Editing a minibinder against an HTH cro/C1-type protein

The target is an HTH cro/C1-type domain-containing protein from Bacteroidota.

Target sequence: MIIYNFKKLLKIKGIERPYTYFVKAGFSASFATKVSNNRVRRLELKEIERLCLLFRCTPNDFYEWIPSNDEALDTTHPLNKIKKSERIVNITKLINDIPINKLEEIEKLIAENLKEDL

Starting binder: SEAEREALIDEIISLARQLDDDVDEEFYREGLRKAPFSELEAALEFLRKGVENKDEATYSIGFDDDDRLVFVYKPKNNQ

This is the structural model for those sequences.
Amino acid sequence: MIIYNFKKLLKIKGIERPYTYFVKAGFSASFATKVSNNRVRRLELKEIERLCLLFRCTPNDFYEWIPSNDEALDTTHPLNKIKKSERIVNITKLINDIPINKLEEIEKLIAENLKEDL
Amino acid sequence: SEAEREALIDEIISLARQLDDDVDEEFYREGLRKAPFSELEAALEFLRKGVENKDEATYSIGFDDDDRLVFVYKPKNNQ
């Protein structure tokens, strides 16, 4: 089964007030409510594009595959690229845990990584 | 009464879904059950106006980051 997982994406992006975030980005109240609570059932192609532009991501970043028992046996299936992962990285929490005397060093590392060609 | 409250919630959800196919009934019902009776009455009146004026404006309800019921009115442009 493939599901939407905006809860994970919001945590990775460090968005603590997602309804407010989506309304400020120009989404309707019902859409903001639905995405903020991970109650999405379907998305139109233009909504997918808006969300990808907003989060600087691809559609694969909000789809997760939950294999059945039989499906989990095929470790070579291409859907394994979007298999549900237990790892969640919250960059905001990581930044808050950085000792103040390390912030300049970390900023330089981030800047170097952003300059590299993708 | 509880029966009056649930009847208001049923009508609110019916009108909200009439205006927006993407309203999640289960989620909205849970949120509306937490709202005071006066807010349910206000939501019903708001959505009834939304049905009457659907060609002129968008009337929508949602739940903010504090789980509070919010009402959003947006006029449509005459372009």

Every structure and binding effect here is computed rather than measured.

Problem: Would the binder be predicted to bind better or worse after D22→T/D64→P?

Solution: Far worse. Binder loop residue D22 forms salt bridges with target K34 and R42, and D64 rests against target Y19; the variant cannot be placed reliably. Threonine removes a charge and proline may disrupt the first strand, so either could be responsible.

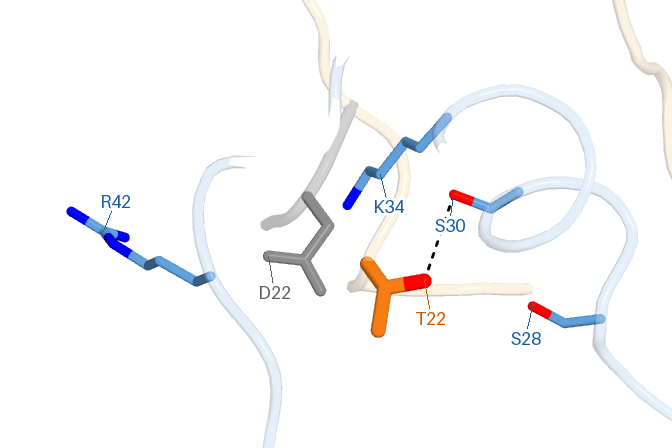
D22→T beside target S28, S30, K34 and R42, with the old side chain gray, the new one orange and the target blue. Each close-up shows one of several predicted models, with close polar atoms joined by dashes; a bond that most other predictions lack is treated as absent in the text.

Problem: Does D20→E compromise predicted binding?

Solution: No, it is about the same. Both acids hydrogen-bond from this binder loop to target S30, so the extra length seems tolerated. The starting design remains the running best.

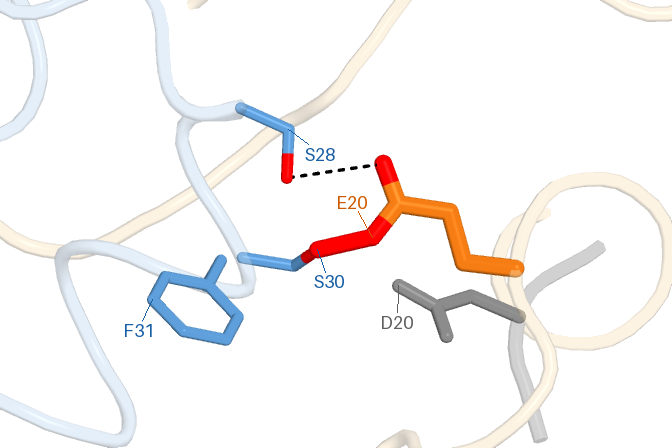
D20→E with target S28, S30 and F31.

Problem: Is the predicted effect of D20→N on affinity positive, negative or null?

Solution: Essentially null, and the edit is not kept. Asparagine only grazes target S30, suggesting that neither the aspartate's hydrogen bond nor its charge is essential.

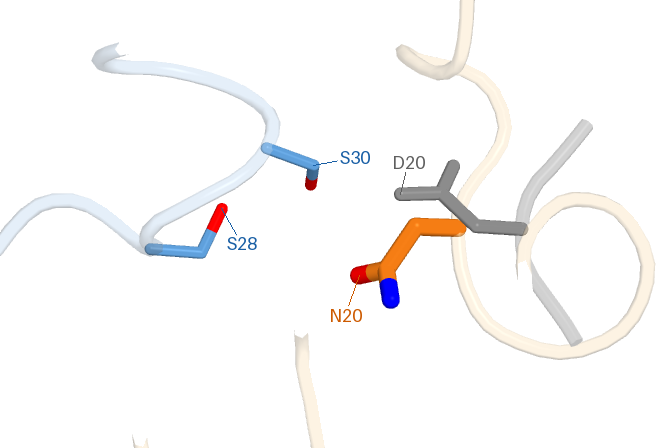
D20→N with target S28 and S30.

Problem: Is the D24→A/I61→M/D65→S/D66→N design expected to bind worse than the running best?

Solution: Yes, far worse, with no dependable bound arrangement. Three loop acids go: D24 pairs with target R39 and R41, D65 hydrogen-bonds to target Y19 and T20, and D66 pairs with target R17. Strand residue I61 merely brushes target S30. Losing acids beside so many arginines is a plausible cause, though no edit is isolated.

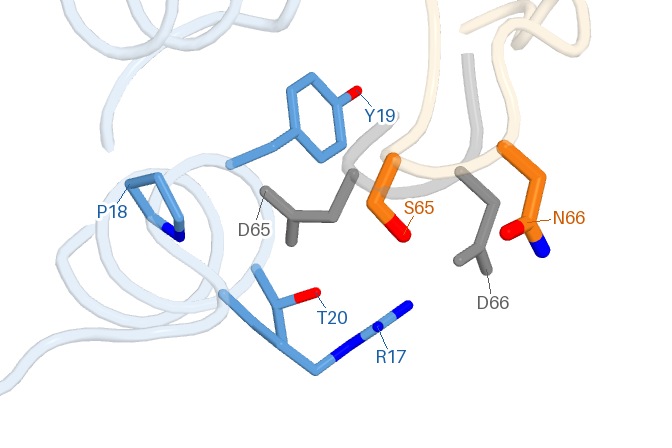
D65→S/D66→N with target R17, P18, Y19 and T20.

Problem: Suppose you could order E26→Q/F63→R/D66→N/K74→N. Is it predicted to bind better or worse than the running best?

Solution: Worse, and its placement is uncertain. The amides cannot reproduce the salt bridges from E26 to target R39 and from D66 to target R17. Arginine replaces a ring lying against target T33, bringing positive charge toward a basic surface, while K74 has no lasting contact to lose. The blame may be shared.

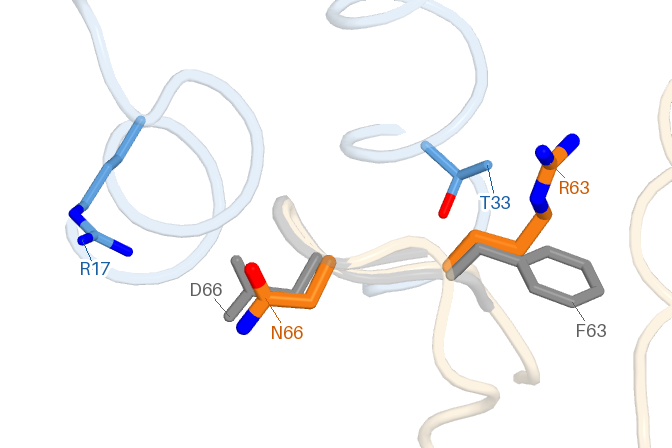
F63→R/D66→N with target R17 and T33.

Problem: Would modelled binding be better or worse after D24→Y/V70→E?

Solution: Far worse, and no convincing complex emerges. Tyrosine removes the loop charge facing target R39 and R41, while glutamate puts a charge where the second strand's valine meets the ring of target Y19. Either mismatch could be costly.

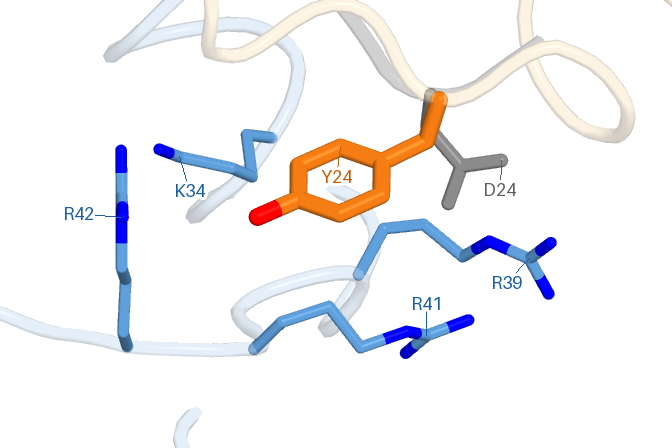
D24→Y with target K34, R39, R41 and R42.

Problem: Can you tell whether E26→D/K74→L compromises binding?

Solution: It doesn't; predicted binding strengthens, and this becomes the running best. The shorter acid in the second helix gives up the salt bridge to target R39. On the second strand, leucine settles against target F27 and S28, where lysine had no stable partner. Binder S60 also gains packing against target A29, while F63 loses its packing against target T33. The new nonpolar contact plausibly outweighs the losses.

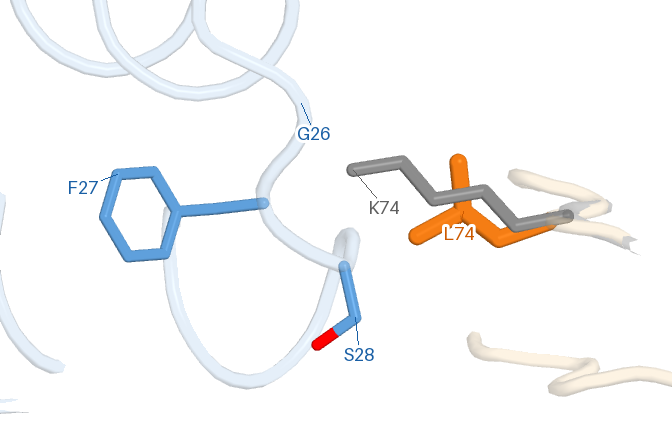
K74→L with target G26, F27 and S28.

Problem: Is the computed effect of S60→D on affinity positive, negative or null?

Solution: Negative. This first-strand serine hydrogen-bonds to the backbone of target A29; aspartate keeps that bond and adds others to target S30. Further contacts appear elsewhere, but binder Y28 leaves target T33 and L74 leaves target S28. Lost packing, or the cost of stripping water from a charge, may offset the gains; the contacts alone do not settle it.

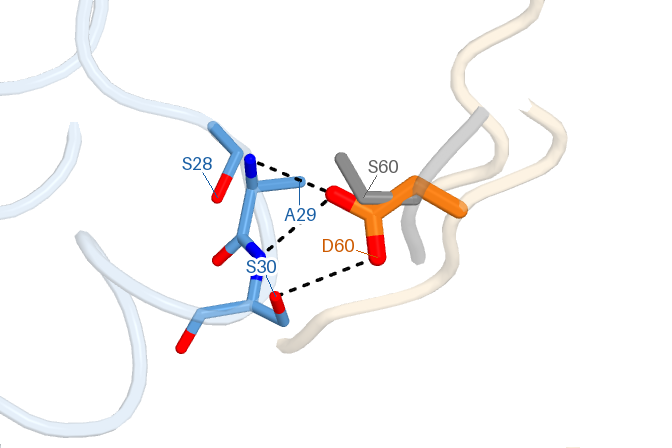
S60→D with target S28, A29 and S30.

Problem: Does D65→W make a worse predicted binder than the running best?

Solution: Yes, far worse, with no trustworthy placement. The loop aspartate nestles against target R17, P18 and Y19, hydrogen-bonding to the backbone of Y19 and T20 and to the T20 side chain. A small carboxylate suits this cluster of donors, whereas tryptophan cannot accept those bonds and is probably too bulky.

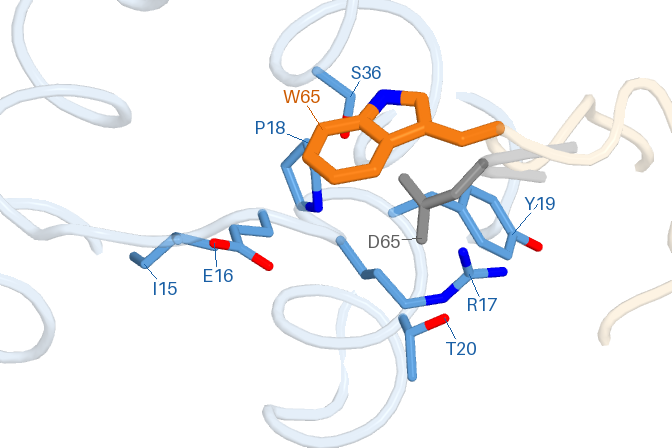
D65→W with target residues including R17, P18, Y19 and T20.

Problem: If you ordered V72→I, should you expect better or worse binding than from the running best?

Solution: Worse; predicted binding drops. Valine on the second strand touches target V23 and A29. Isoleucine touches A29 and S30 instead, and binder D22 loses its packing against target R42. The site seems to fit the smaller side chain more closely.

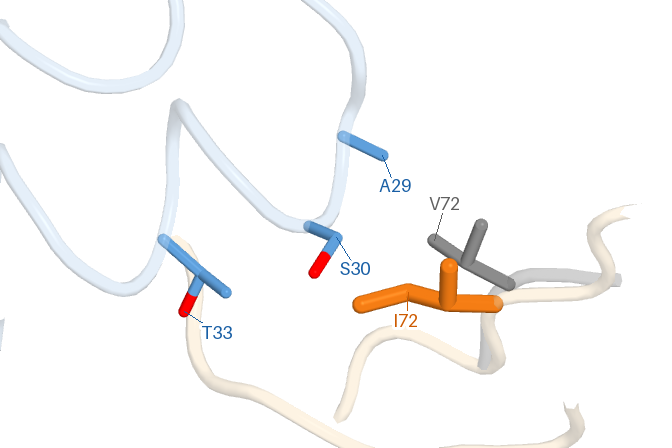
V72→I with target A29, S30 and T33.

Problem: Would the binder fare better or worse after Y28→D/S60→D?

Solution: Far worse, by prediction. In the second helix, tyrosine lies against target T33, a contact aspartate does not make. D60 trades target A29 for S28 and S30. Since S60→D alone costs less, removing the aromatic ring probably adds to the damage.

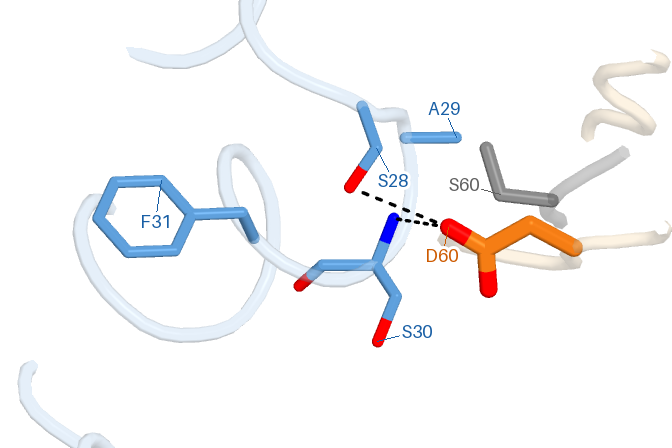
S60→D with target S28, A29, S30 and F31.

Problem: Does D26→E compromise modelled binding?

Solution: No, it stays about level, and D26 remains. Neither acid holds a target contact in this setting. Because this reverses half of E26→D/K74→L at little cost, the leucine appears to account for that earlier gain.

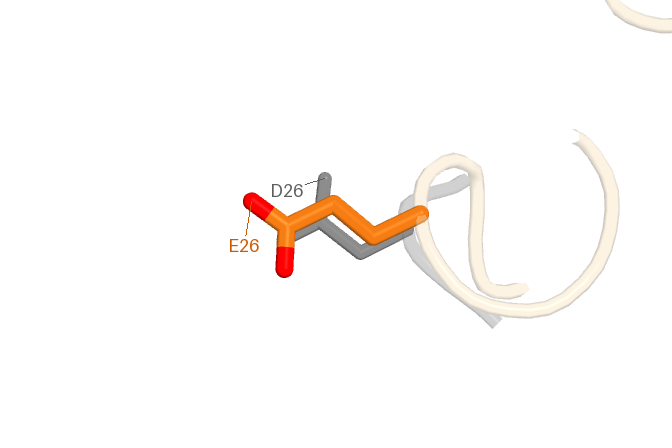
D26→E, with no target residue close enough to draw.

Problem: Is the expected effect of D21→N on affinity positive, negative or null?

Solution: About null, so D21 stays. The binder loop loses a salt bridge to target R42, while F63 regains packing against target T33. Either these balance or that bridge contributes little.

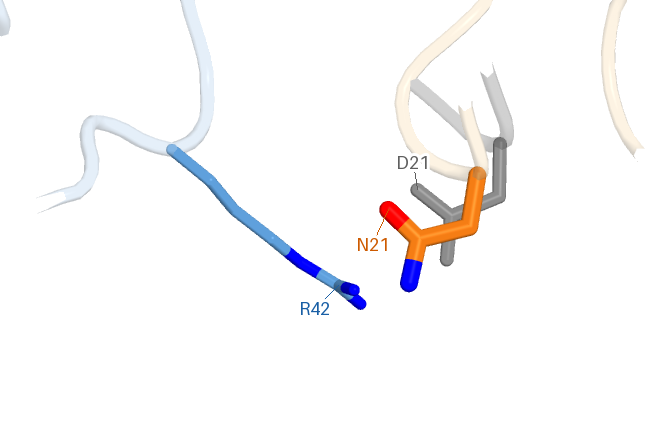
D21→N with target R42.

Problem: Is the A35→T design a worse binder than the running best?

Solution: No, it is predicted to bind about the same, and is not carried forward. Neither side chain engages the target from this loop, so the added hydroxyl and bulk probably matter little.

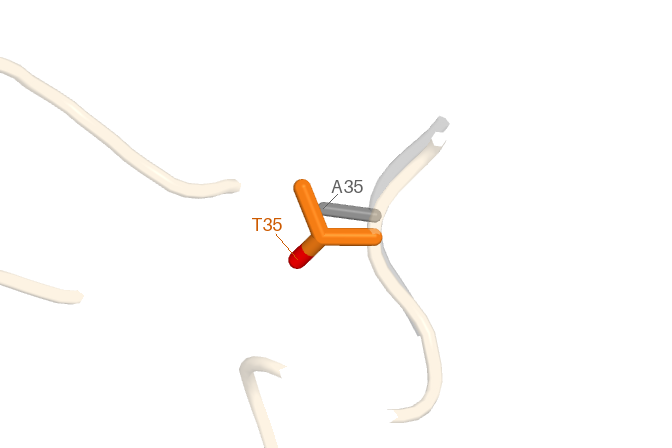
A35→T, with no target residue near enough to show.

Problem: Imagine ordering F63→K. Would you expect better or worse binding than from the running best?

Solution: Worse; computed binding drops sharply. The first strand keeps its backbone hydrogen bond to target T33, and the binder even gains polar contacts with target K34 and R41, but Y28 loses its packing against T33. The contacts hardly explain so large a fall. Lysine may be unwelcome near a basic surface, or the ring may support the binder's own fold.

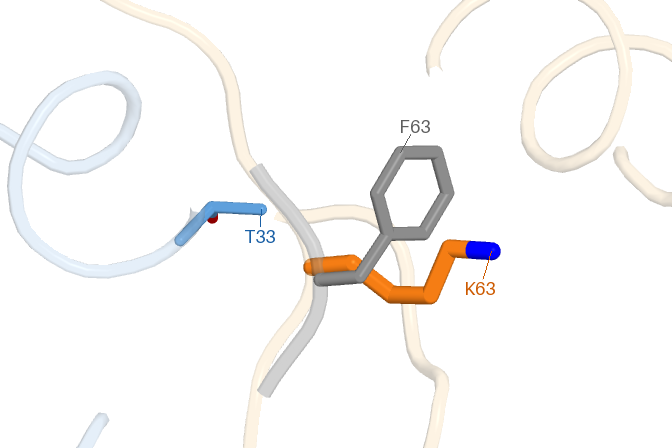
F63→K with target T33.

Problem: Would predicted binding be better or worse after E2→R/L47→A/S60→D/L74→R?

Solution: Better, and all four edits enter the running best. Binder positions 2 and 47, in the first and third helices, have no persistent target contact before or after. D60 keeps the bond to the backbone of target A29 and adds bonds to the backbone and side chain of S30. R74 only skims target G26 and F27, giving up leucine's packing, and F63 replaces Y28 in packing against target T33. Since S60→D alone is unfavorable, its value may depend on its companions; no single edit can take the credit.

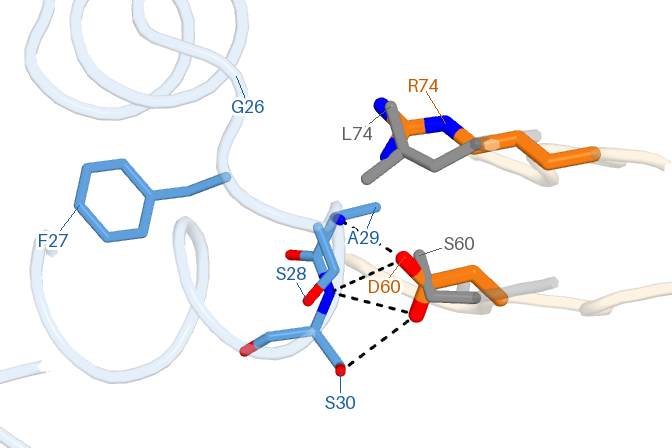
S60→D/L74→R with target G26, F27, S28, A29 and S30.

Problem: Would you say D64→N compromises binding?

Solution: No, predicted binding is much the same, and D64 is retained. Both side chains lean on target Y19 from the first strand, suggesting that this contact does not need a charge.

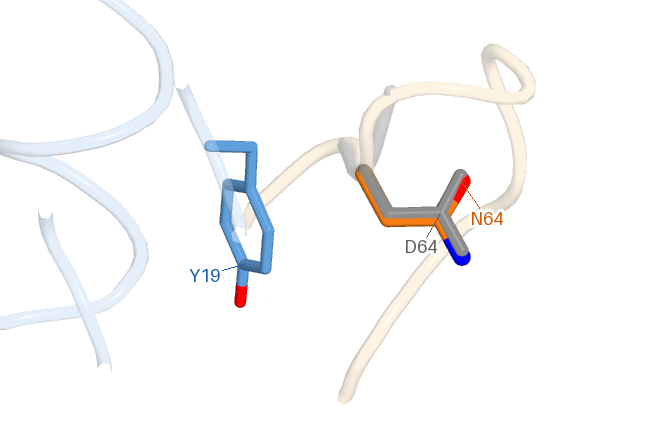
D64→N with target Y19.

Problem: Is the modelled effect of D20→S on affinity positive, negative or null?

Solution: Positive, and the edit is kept. Serine preserves the hydrogen bond to target S30 without packing against it. Binder D22 now lies against target S30, F31 and K34, while its contacts with target R41 and R42 and the bridge from D21 to R42 disappear. Glutamate and asparagine made little difference in the starting design, so serine's smaller size, more than its neutrality, may let the loop settle.

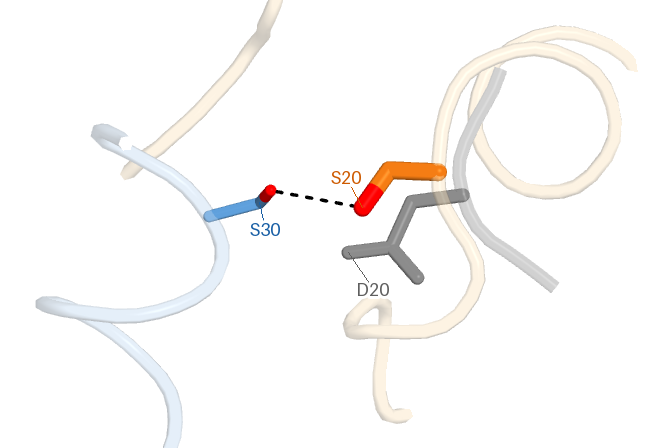
D20→S with target S30.

The best design overall carries E2→R/D20→S/E26→D/L47→A/S60→D/K74→R. It is predicted to bind far better than the start, with a confidently modelled interface.

Final binder: SRAEREALIDEIISLARQLSDDVDEDFYREGLRKAPFSELEAALEFARKGVENKDEATYDIGFDDDDRLVFVYRPKNNQ

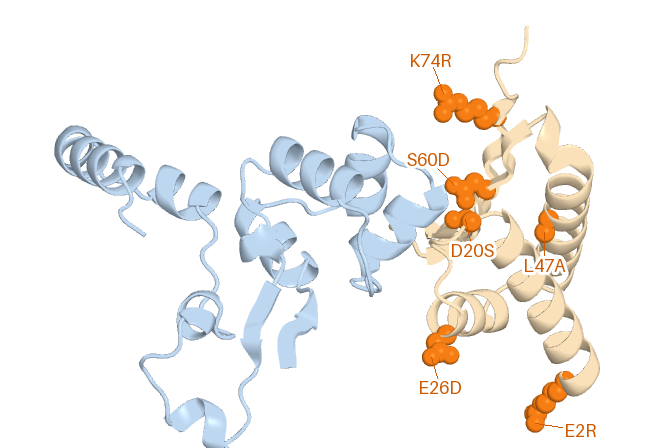
The final complex, with the target pale blue, the binder pale orange and side chains that differ from the start as orange spheres.

What, then, does this target want? The predictions favor binder acids facing its basic residues: D22 at K34, D24 at R39 and D66 at R17, although these are edited only in combinations. The clearest case is binder D65, a compact hydrogen-bond acceptor for target Y19 and T20. Beside target S30, they favor a small serine at binder position 20, and aspartate at 60 only alongside other edits.

They also favor close nonpolar packing, with binder F27, Y28 and F63 around target T33, V70 against Y19 and V72 against A29. Leucine at binder position 74 appears helpful but is dispensable. They argue against bulk at 65, a larger side chain at 72, positive charge at 63 and removing several interface acids together. Extra polar contacts alone do not guarantee better predicted binding.